# Minibinder mutations against adenine phosphoribosyltransferase

The target is adenine phosphoribosyltransferase from Ureaplasma parvum serovar 3.

Target sequence: MINIDYIKSKIRDVPDFPKKGIVFKDITPLFLEPKIIEKIVDDFADFAKSLNIDAIIGAESRGFLFAAPLSIKLNKPFILVRKPNKLPNDVYSAEYTLEYGSSRVEMHKDALKPNQRVLIVDDLLATGGTVAAIENLVRQAKGIVAGSVYLIRLGFLKGEEKLSGKVHALINY

Starting binder sequence: MLTPEELERRIRIFRKLAQALTPEELLSQAERWQRFFDNPDDPEAVREFKEAVRAALEALRARGGPGLSPEEDEALEAWLRAQ

Co-folded model of the target and the binder:
Amino acid sequence: MINIDYIKSKIRDVPDFPKKGIVFKDITPLFLEPKIIEKIVDDFADFAKSLNIDAIIGAESRGFLFAAPLSIKLNKPFILVRKPNKLPNDVYSAEYTLEYGSSRVEMHKDALKPNQRVLIVDDLLATGGTVAAIENLVRQAKGIVAGSVYLIRLGFLKGEEKLSGKVHALINY
Amino acid sequence: MLTPEELERRIRIFRKLAQALTPEELLSQAERWQRFFDNPDDPEAVREFKEAVRAALEALRARGGPGLSPEEDEALEAWLRAQ
């Protein structure tokens, strides 16, 4: 049984980091308590069990921290999505545009087969731009986005409106 | 009070700001944004949200700005000055 308030209590507020006026929400203390991580991963696995998943996609870097143990729990491949120029060999690439600038993510062309169903894992769903780009990578590979899971969702931003598949988040703002 | 058109314009401006912020900056402000959207008539929620928006604008202007049109920028500044 998962206690959301306890998990939130372990997310550390770090004032004035990385610069003055920011209160950084540090999730690293969660990883000092493996039982908390196990419960988070169990929650994600419970959500995923009805989705008929073939593979798990984790987004660099904090998405990897949940995708790896979830891959073991579900006994499913873990596919990495990384920032540009981090993956060797041929990649699919997708961009997403911000009001100030753009970003790009990459996935190996041979990581996913057509019609495979994926679960996307990340730590935070904010505006949805990054995950929408990851969904684009899955479509380039002719895969299917069955759903996505997050530790934290900023619901007031309505990021899931950009996404396909079912969306689940443990902590909702 | 705001017309529906004015409210919609203001919400579009806030979304543009959010799109220009990093995930860490957004998460840092999350509670103030949530409180404002849940309680838009609460003077304390409005005050705290304006502080968050001012901090965001300062950071974004140091990075080349939030991508607002001149009209959007003036509307936001007018809103910040009110009260």
């Amino acid at each position: 049984m998962i206690n959301i308030d306890y998990i939130k209590s372990k997310i550390r507020d770090v004032p004035d980091f990385p610069k003055k006026g920011i209160v950084f929400k540090d999730i690293t203390p969660l990883f000092l308590e493996p039982k908390i991580i196990e419960k988070i991963v169990d929650d994600f696995a419970d959500f995923a069990k009805s989705l008929n998943i073939d593979a798990i996609i984790g987004a660099e870097s904090r998405g990897f921290l949940f995708a790896a143990p979830l891959s073991i729990k579900l006994n499913k491949p873990f596919i990495l999505v990384r920032k540009p120029n981090k993956l060797p060999n041929d990649v699919y690439s997708a961009e997403y545009t911000l009001e100030y600038g753009s970003s790009r993510v990459e996935m190996h062309k041979d990581a996913l087969k057509p019609n495979q169903r994926v679960l996307i894992v990340d730590d935070l769903l904010a505006t949805g731009g990054t995950v929408a780009a990851i969904e684009n990578l899955v479509r380039q590979a002719k895969g299917i986005v069955a759903g996505s899971v997050y530790l934290i969702r900023l619901g007031f931003l309505k990021g899931e409106e950009k996404l396909s598949g079912k969306v689940h988040a443990l902590i909702n703002y | 009070m705001l017309t529906p058109e004015e409210l919609e314009r203001r919400i579009r401006i806030f979304r543009k700001l959010a799109q220009a912020l990093t995930p860490e900056e957004l998460l840092s402000q999350a509670e103030r944004w949530q409180r404002f959207f849940d309680n838009p008539d609460d003077p304390e929620a409005v005050r705290e949200f304006k502080e968050a928006v001012r901090a965001a604008l300062e950071a974004l202007r140091a990075r080349g700005g939030p991508g607002l049109s001149p009209e959007e920028d003036e509307a936001l500044e007018a809103w910040l000055r009110a009260q």

All structures and binding changes described here are computational predictions, not experimental observations.

## The periphery and the face of helix 2

Trial 1 makes A62E and A82S in the starting binder, a pair predicted to be advantageous. Neither position, in helix 3 and a loop respectively, holds a steady target contact before or after. Elsewhere, binder Arg15 gains a hydrogen bond to the backbone of target Phe156 and rests against target Lys158, while binder Pro66 meets target Glu99 and binder Ala30 leaves target Phe156. The benefit therefore seems indirect. Both mutations are kept.

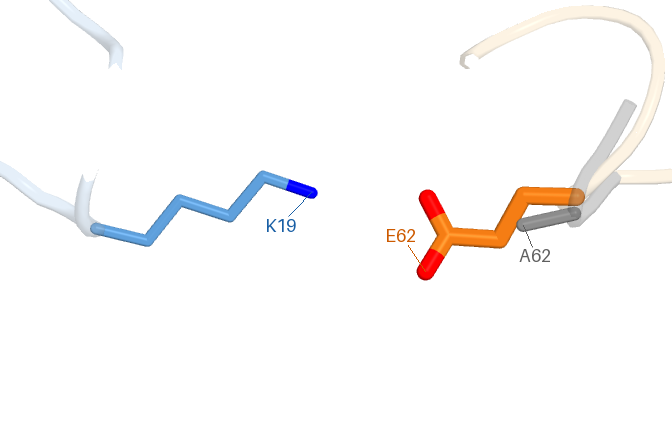
A62E near target Lys19, with the old binder laid onto the new pose, the old side chain gray, the new one orange and target residues blue. Only one of the repeated predictions is pictured each time, with dashes for its possible hydrogen bonds; the text follows the consensus of the predictions, so the two can differ.

Trial 2 adds L26A, E31D and F37I in helix 2 and is also predicted to be advantageous. Binder Asp31 keeps the glutamate's salt bridge to target Lys25 and its packing against target Tyr173, and adds a hydrogen bond to that tyrosine. The shorter side chain may place its carboxylate better between the two. Binder Ala26 only grazes target Leu157, where leucine packed, and binder Ile37 gives up the contact with target Phe156. Binder Gln19, Pro23 and Leu27 gain contacts with the target's Leu157 backbone, Ala126 and Leu154, respectively. No single mutation can take the credit, and all three carry forward.

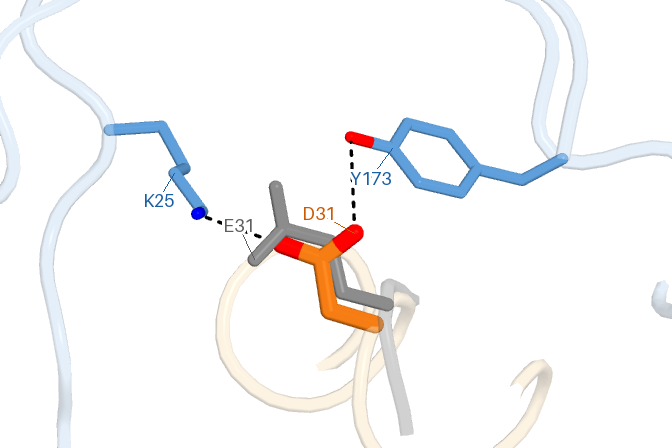
E31D beside target Lys25 and Tyr173.

Trial 3 introduces S28W, A30W and G65Y, which are predicted to be severely damaging. In the best design so far, binder Ser28 hydrogen-bonds to the backbone of target Val23, binder Ala30 lies against target Tyr173, and the loop backbone at binder Gly65 bonds to target Tyr100. The variant cannot be placed reliably on the target, perhaps because these close approaches leave no room for aromatic rings.

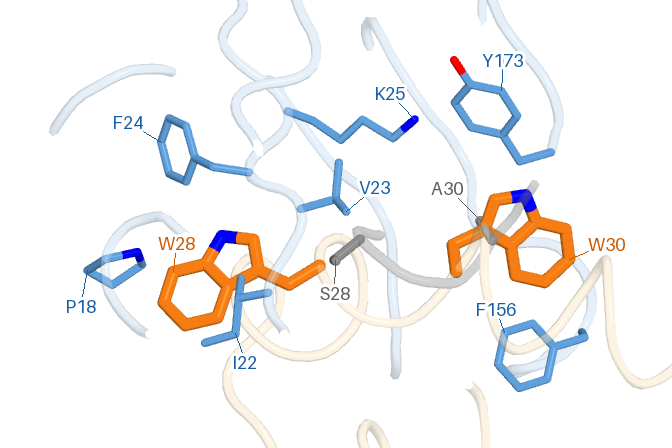
S28W and A30W among target residues including Val23, Phe156 and Tyr173.

## Where helices 1 and 2 meet the target

Trial 4 pairs Q19E with D31E and is predicted to be highly damaging. Binder Gln19, in helix 1, had touched target Thr127 and hydrogen-bonded to the backbone of target Leu157. Glutamate lacks the amide's hydrogen-bond donor, which may matter here, and lengthening Asp31 may cost its bond to target Tyr173. With no dependable structure for the variant, both explanations remain inferences.

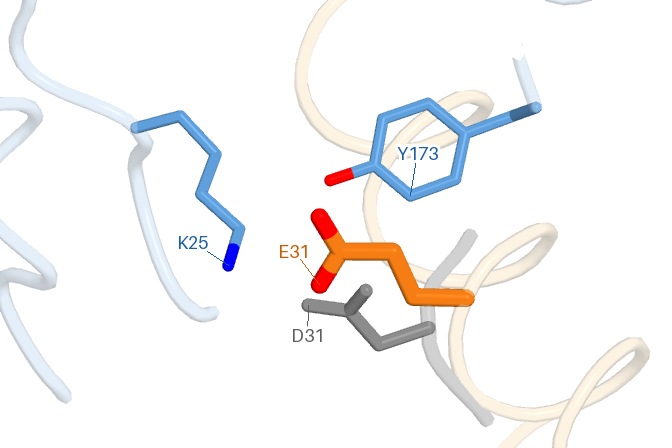
D31E near target Lys25 and Tyr173, with the variant laid onto the earlier pose.

Trial 5 combines A20G, P23K and D31E, and the set is predicted to be damaging. At the start of helix 2, binder Lys23 trades proline's contact with target Ala126 for salt bridges to target Asp122 and Asp123 and packing against Leu124. Binder Gly20 exchanges contact with target Glu99 for a backbone bond to target Tyr100. However, binder Glu31 loses the hydrogen bond to target Tyr173 and sits near the like-charged target Asp13, while binder Gln19 switches from the target's Leu157 backbone to its Lys162. These costs, perhaps with added backbone flexibility, appear to outweigh the new salt bridges.

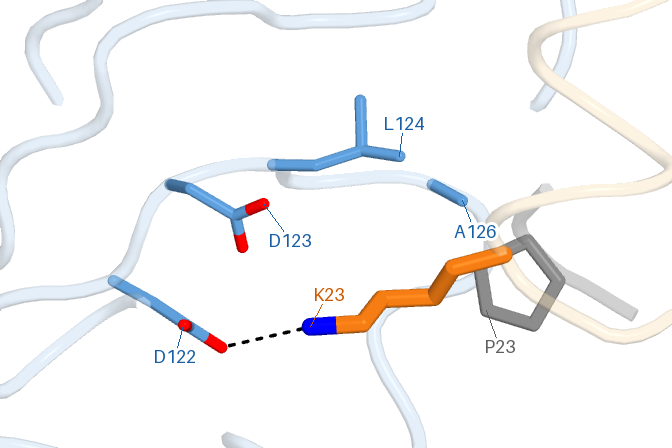
P23K with target Asp122, Asp123, Leu124 and Ala126.

In trial 6, L27P and Q29A are predicted to be severely damaging. Binder Leu27 had nestled among target Lys25, Leu124, Ile152 and Leu154, and binder Gln29 had bonded to the backbone of target Gly21. No convincing binding arrangement emerges for the variant. Proline probably both underfills this largely hydrophobic patch and distorts helix 2, since it cannot donate a backbone hydrogen bond.

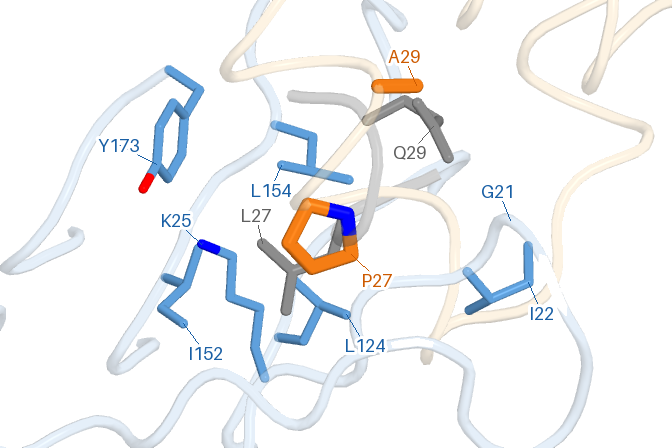
L27P and Q29A, overlaid on the earlier pose, near target Gly21, Lys25, Leu124, Ile152 and Leu154.

## Around target Phe156 and Tyr173

Trial 7 makes D31E and W33Q, a combination predicted to be strongly damaging. Binder Trp33 had rested on target Phe156, and glutamine offers that ring much less nonpolar surface. The variant's placement is uncertain. Since Glu31 still allows a defined complex in trial 5, losing the tryptophan plausibly adds to any harm from disturbing the bond between binder Asp31 and target Tyr173.

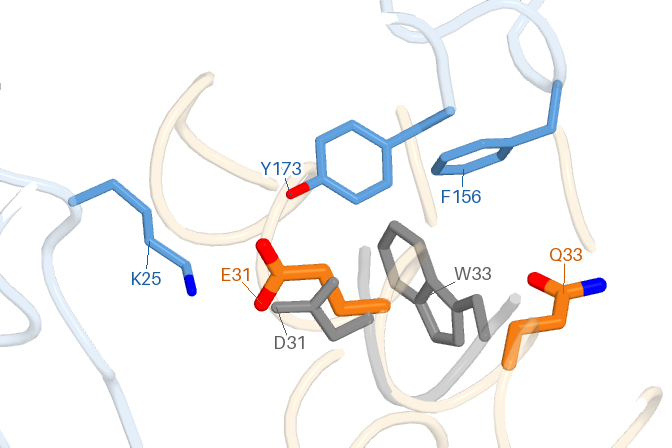
W33Q and D31E, overlaid on the earlier pose, with target Lys25, Phe156 and Tyr173.

Trial 8 brings together R15A, L27A, S28V and D31Y and is predicted to be severely damaging. There is no trustworthy complex to inspect, but the old contacts suggest several causes. The alanines remove the side chains that reached the target's Phe156 backbone and its patch around Ile152. Valine lacks serine's hydroxyl for bonding to target Val23, and tyrosine cannot replace the salt bridge to target Lys25.

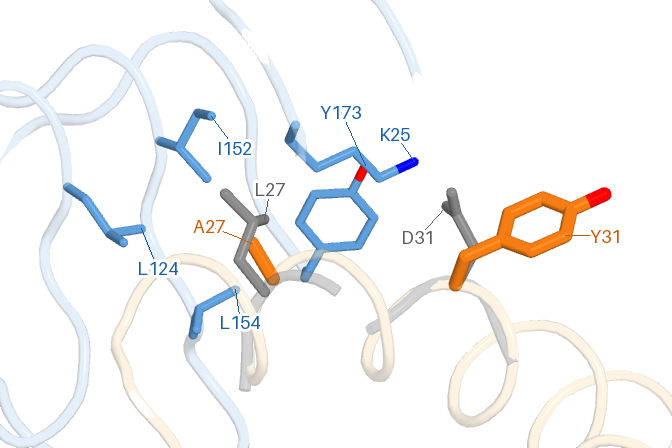
D31Y and L27A, overlaid on the earlier pose, with target Lys25, Leu124, Ile152, Leu154 and Tyr173.

For trial 9, the mutations are R15Y, P23I and W33Y, and their predicted effect is highly damaging. Binder Arg15 and Trp33 had engaged target Phe156, by a hydrogen bond to its backbone and by packing, while binder Pro23 lay against target Ala126. The variant finds no well-defined position. Removing arginine's positive charge from beside target Lys158 apparently does not compensate for disturbing these contacts.

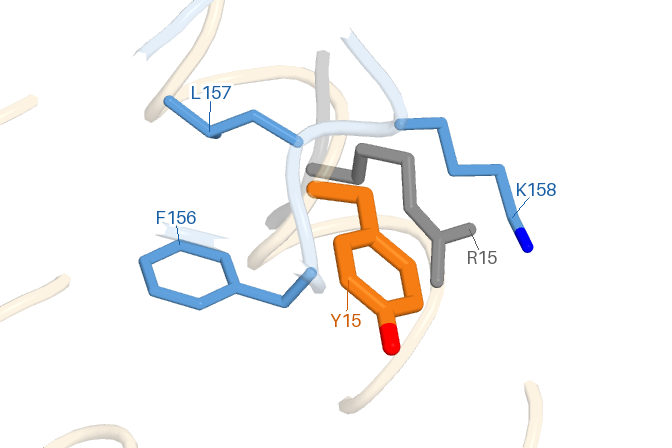
R15Y, overlaid on the earlier pose, beside target Phe156, Leu157 and Lys158.

## The target loops around Ile22 and Glu99

Trial 10 tests Q29H and A75D, which are predicted to be advantageous. Binder His29 drops glutamine's hydrogen bond to the backbone of target Gly21 and forms no lasting replacement. Position 75, in helix 4, has no steady target contact as either residue. The contacts do not explain the gain, though they suggest that the Gly21 bond is dispensable. Both mutations join the best design so far.

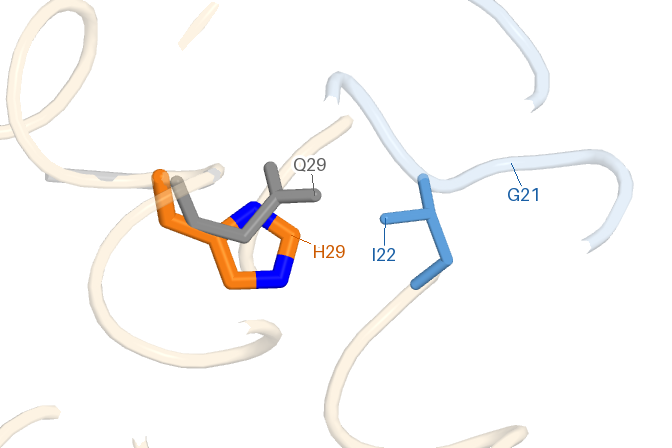
Q29H near target Gly21 and Ile22.

Trial 11, with P23E and I37F, is predicted to be damaging. Binder Phe37 recovers its contact with target Phe156, which binder Ile11 now also touches. Binder Glu23 keeps target Ala126 but exchanges target Tyr100 for Leu124. Meanwhile, binder Thr22 also leaves Tyr100, and salt bridges disappear between binder Glu24 and target Arg62 and between binder Glu62 and target Lys19. Replacing proline may unsettle the start of helix 2 by more than the extra packing repays.

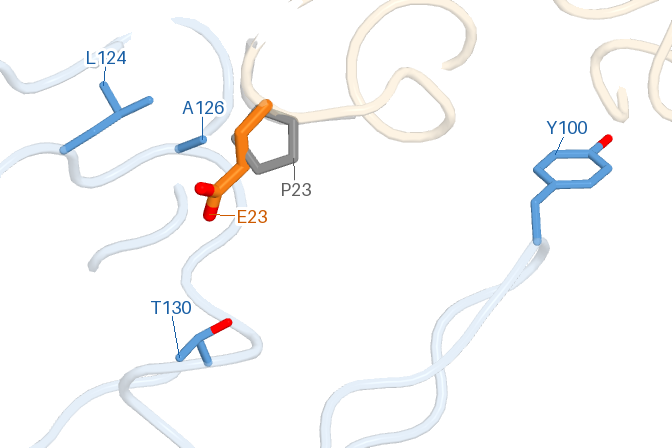
P23E with target Tyr100, Leu124, Ala126 and Thr130.

Trial 12 applies T3S, A20W, R32A and D73L, and together they are predicted to be advantageous. Only position 20, in helix 1, touches the target consistently, lying against target Glu99 as either alanine or tryptophan. Binder Gln19 now meets Glu99 too, and binder Glu25 reaches target Ile22, although binder Glu62 loses its salt bridge to target Lys19. The broad indole ring may cover the target loop better, but its effect is not isolated. All four mutations are retained.

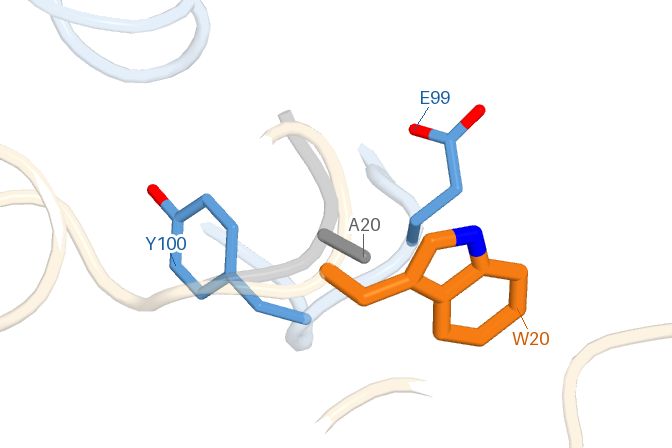
A20W beside target Glu99 and Tyr100.

## Contacts with target Arg62 and Leu157

Trial 13 substitutes A18K, E24Y and L27F, a set predicted to be severely damaging. Binder Ala18 had only brushed target Leu157, binder Glu24 had paired with target Arg62, and binder Leu27 had occupied the hydrophobic patch. The variant has no reliable placement. Tyrosine removes the negative charge needed for the salt bridge, while lysine and phenylalanine may fit their sites poorly.

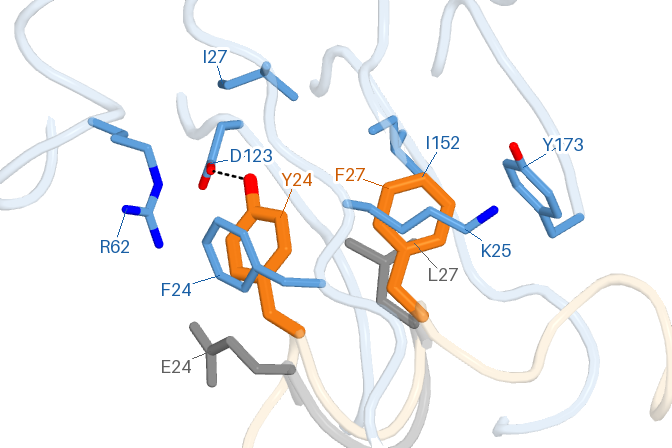
L27F and E24Y among target residues including Lys25, Arg62 and Ile152.

In trial 14, A18Q, E24Y and A26L are likewise predicted to be strongly damaging. The binder's alanines had made only glancing contact around target Leu157, so larger residues might crowd it, although the starting binder accommodates Leu26. Again the complex is poorly defined. Losing the salt bridge to target Arg62 is a suspect shared with trial 13, but neither trial tests E24Y alone.

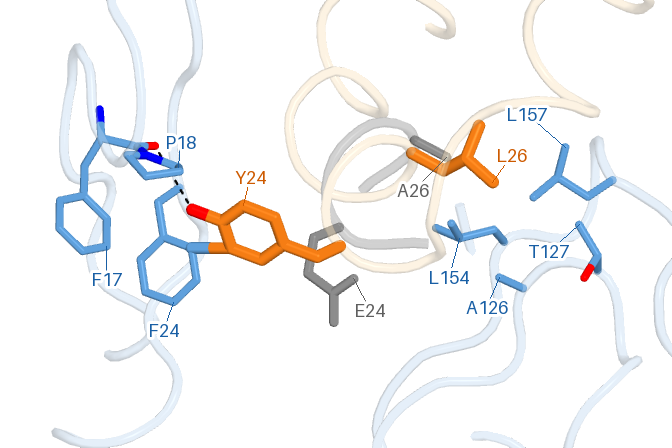
E24Y and A26L among target residues including Phe24, Leu154 and Leu157.

Trial 15 makes S3T, Q19R, S28N and W33Y, with a result predicted to be highly damaging. Binder Arg19 gains a salt bridge to target Glu99, but loses the bond to the target's Leu157 backbone and approaches the positive target Lys162. Binder Tyr33 keeps target Phe156 but not Tyr173, which binder Gln34 also releases. Binder Asn28 still touches target Val23, and position 3 remains without a steady contact. As in trial 5, a new charge pair seems a poor exchange for existing contacts.

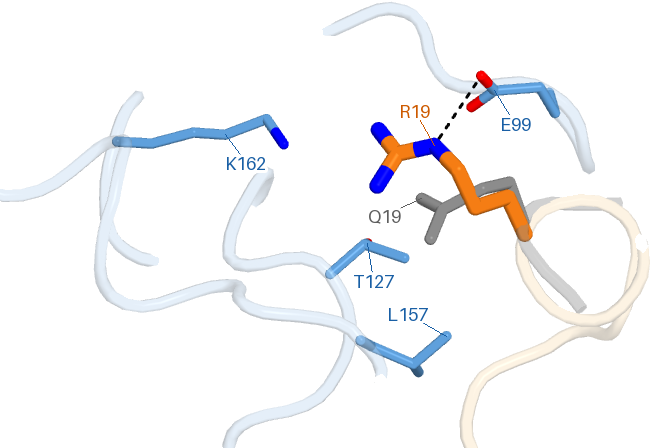
Q19R with target Glu99, Thr127, Leu157 and Lys162.

## The whole interface

The best design overall comes from trial 12 and carries the mutations of trials 1, 2, 10 and 12. Relative to the start, they are predicted to be strongly advantageous, and the interface is modelled with confidence.

Final binder sequence: MLSPEELERRIRIFRKLAQWLTPEEALSHADAWQRFIDNPDDPEAVREFKEAVRAALEALRERGGPGLSPEELEDLEAWLRSQ

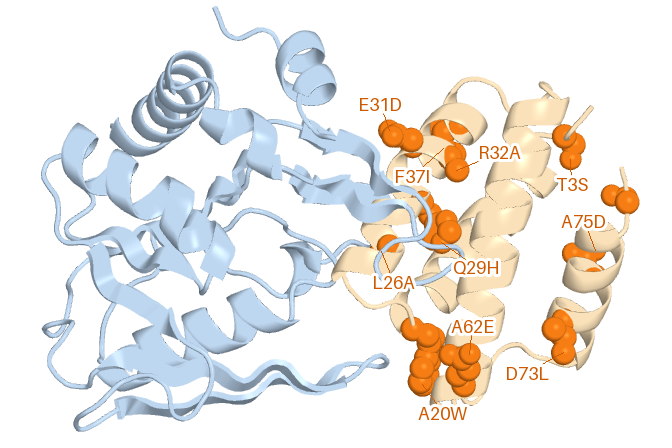
The final complex, with the target pale blue, the binder pale orange and side chains that differ from the start as orange spheres.

The predictions favor a binder whose helix 2 sets an aliphatic Leu27 against target Leu124, Ile152 and Leu154, with an acid on either side: Glu24 for target Arg62, and the short Asp31 for target Lys25 and Tyr173. They also favor a large aromatic Trp33 spanning target Phe156 and Tyr173, small residues at binder positions 28 and 30, and proline at 23. On helix 1, the favored design uses Arg15 and Gln19 to hydrogen-bond to the target backbone at Phe156 and Leu157, and lays Trp20 against target Glu99.

Because mutations always come in groups, these preferences are inferred. The predictions argue against proline at binder position 27, bulky rings at 28 and 30, removing the acids at 24 and 31, lengthening Asp31, shrinking Trp33, and giving up hydrogen bonds to gain a salt bridge.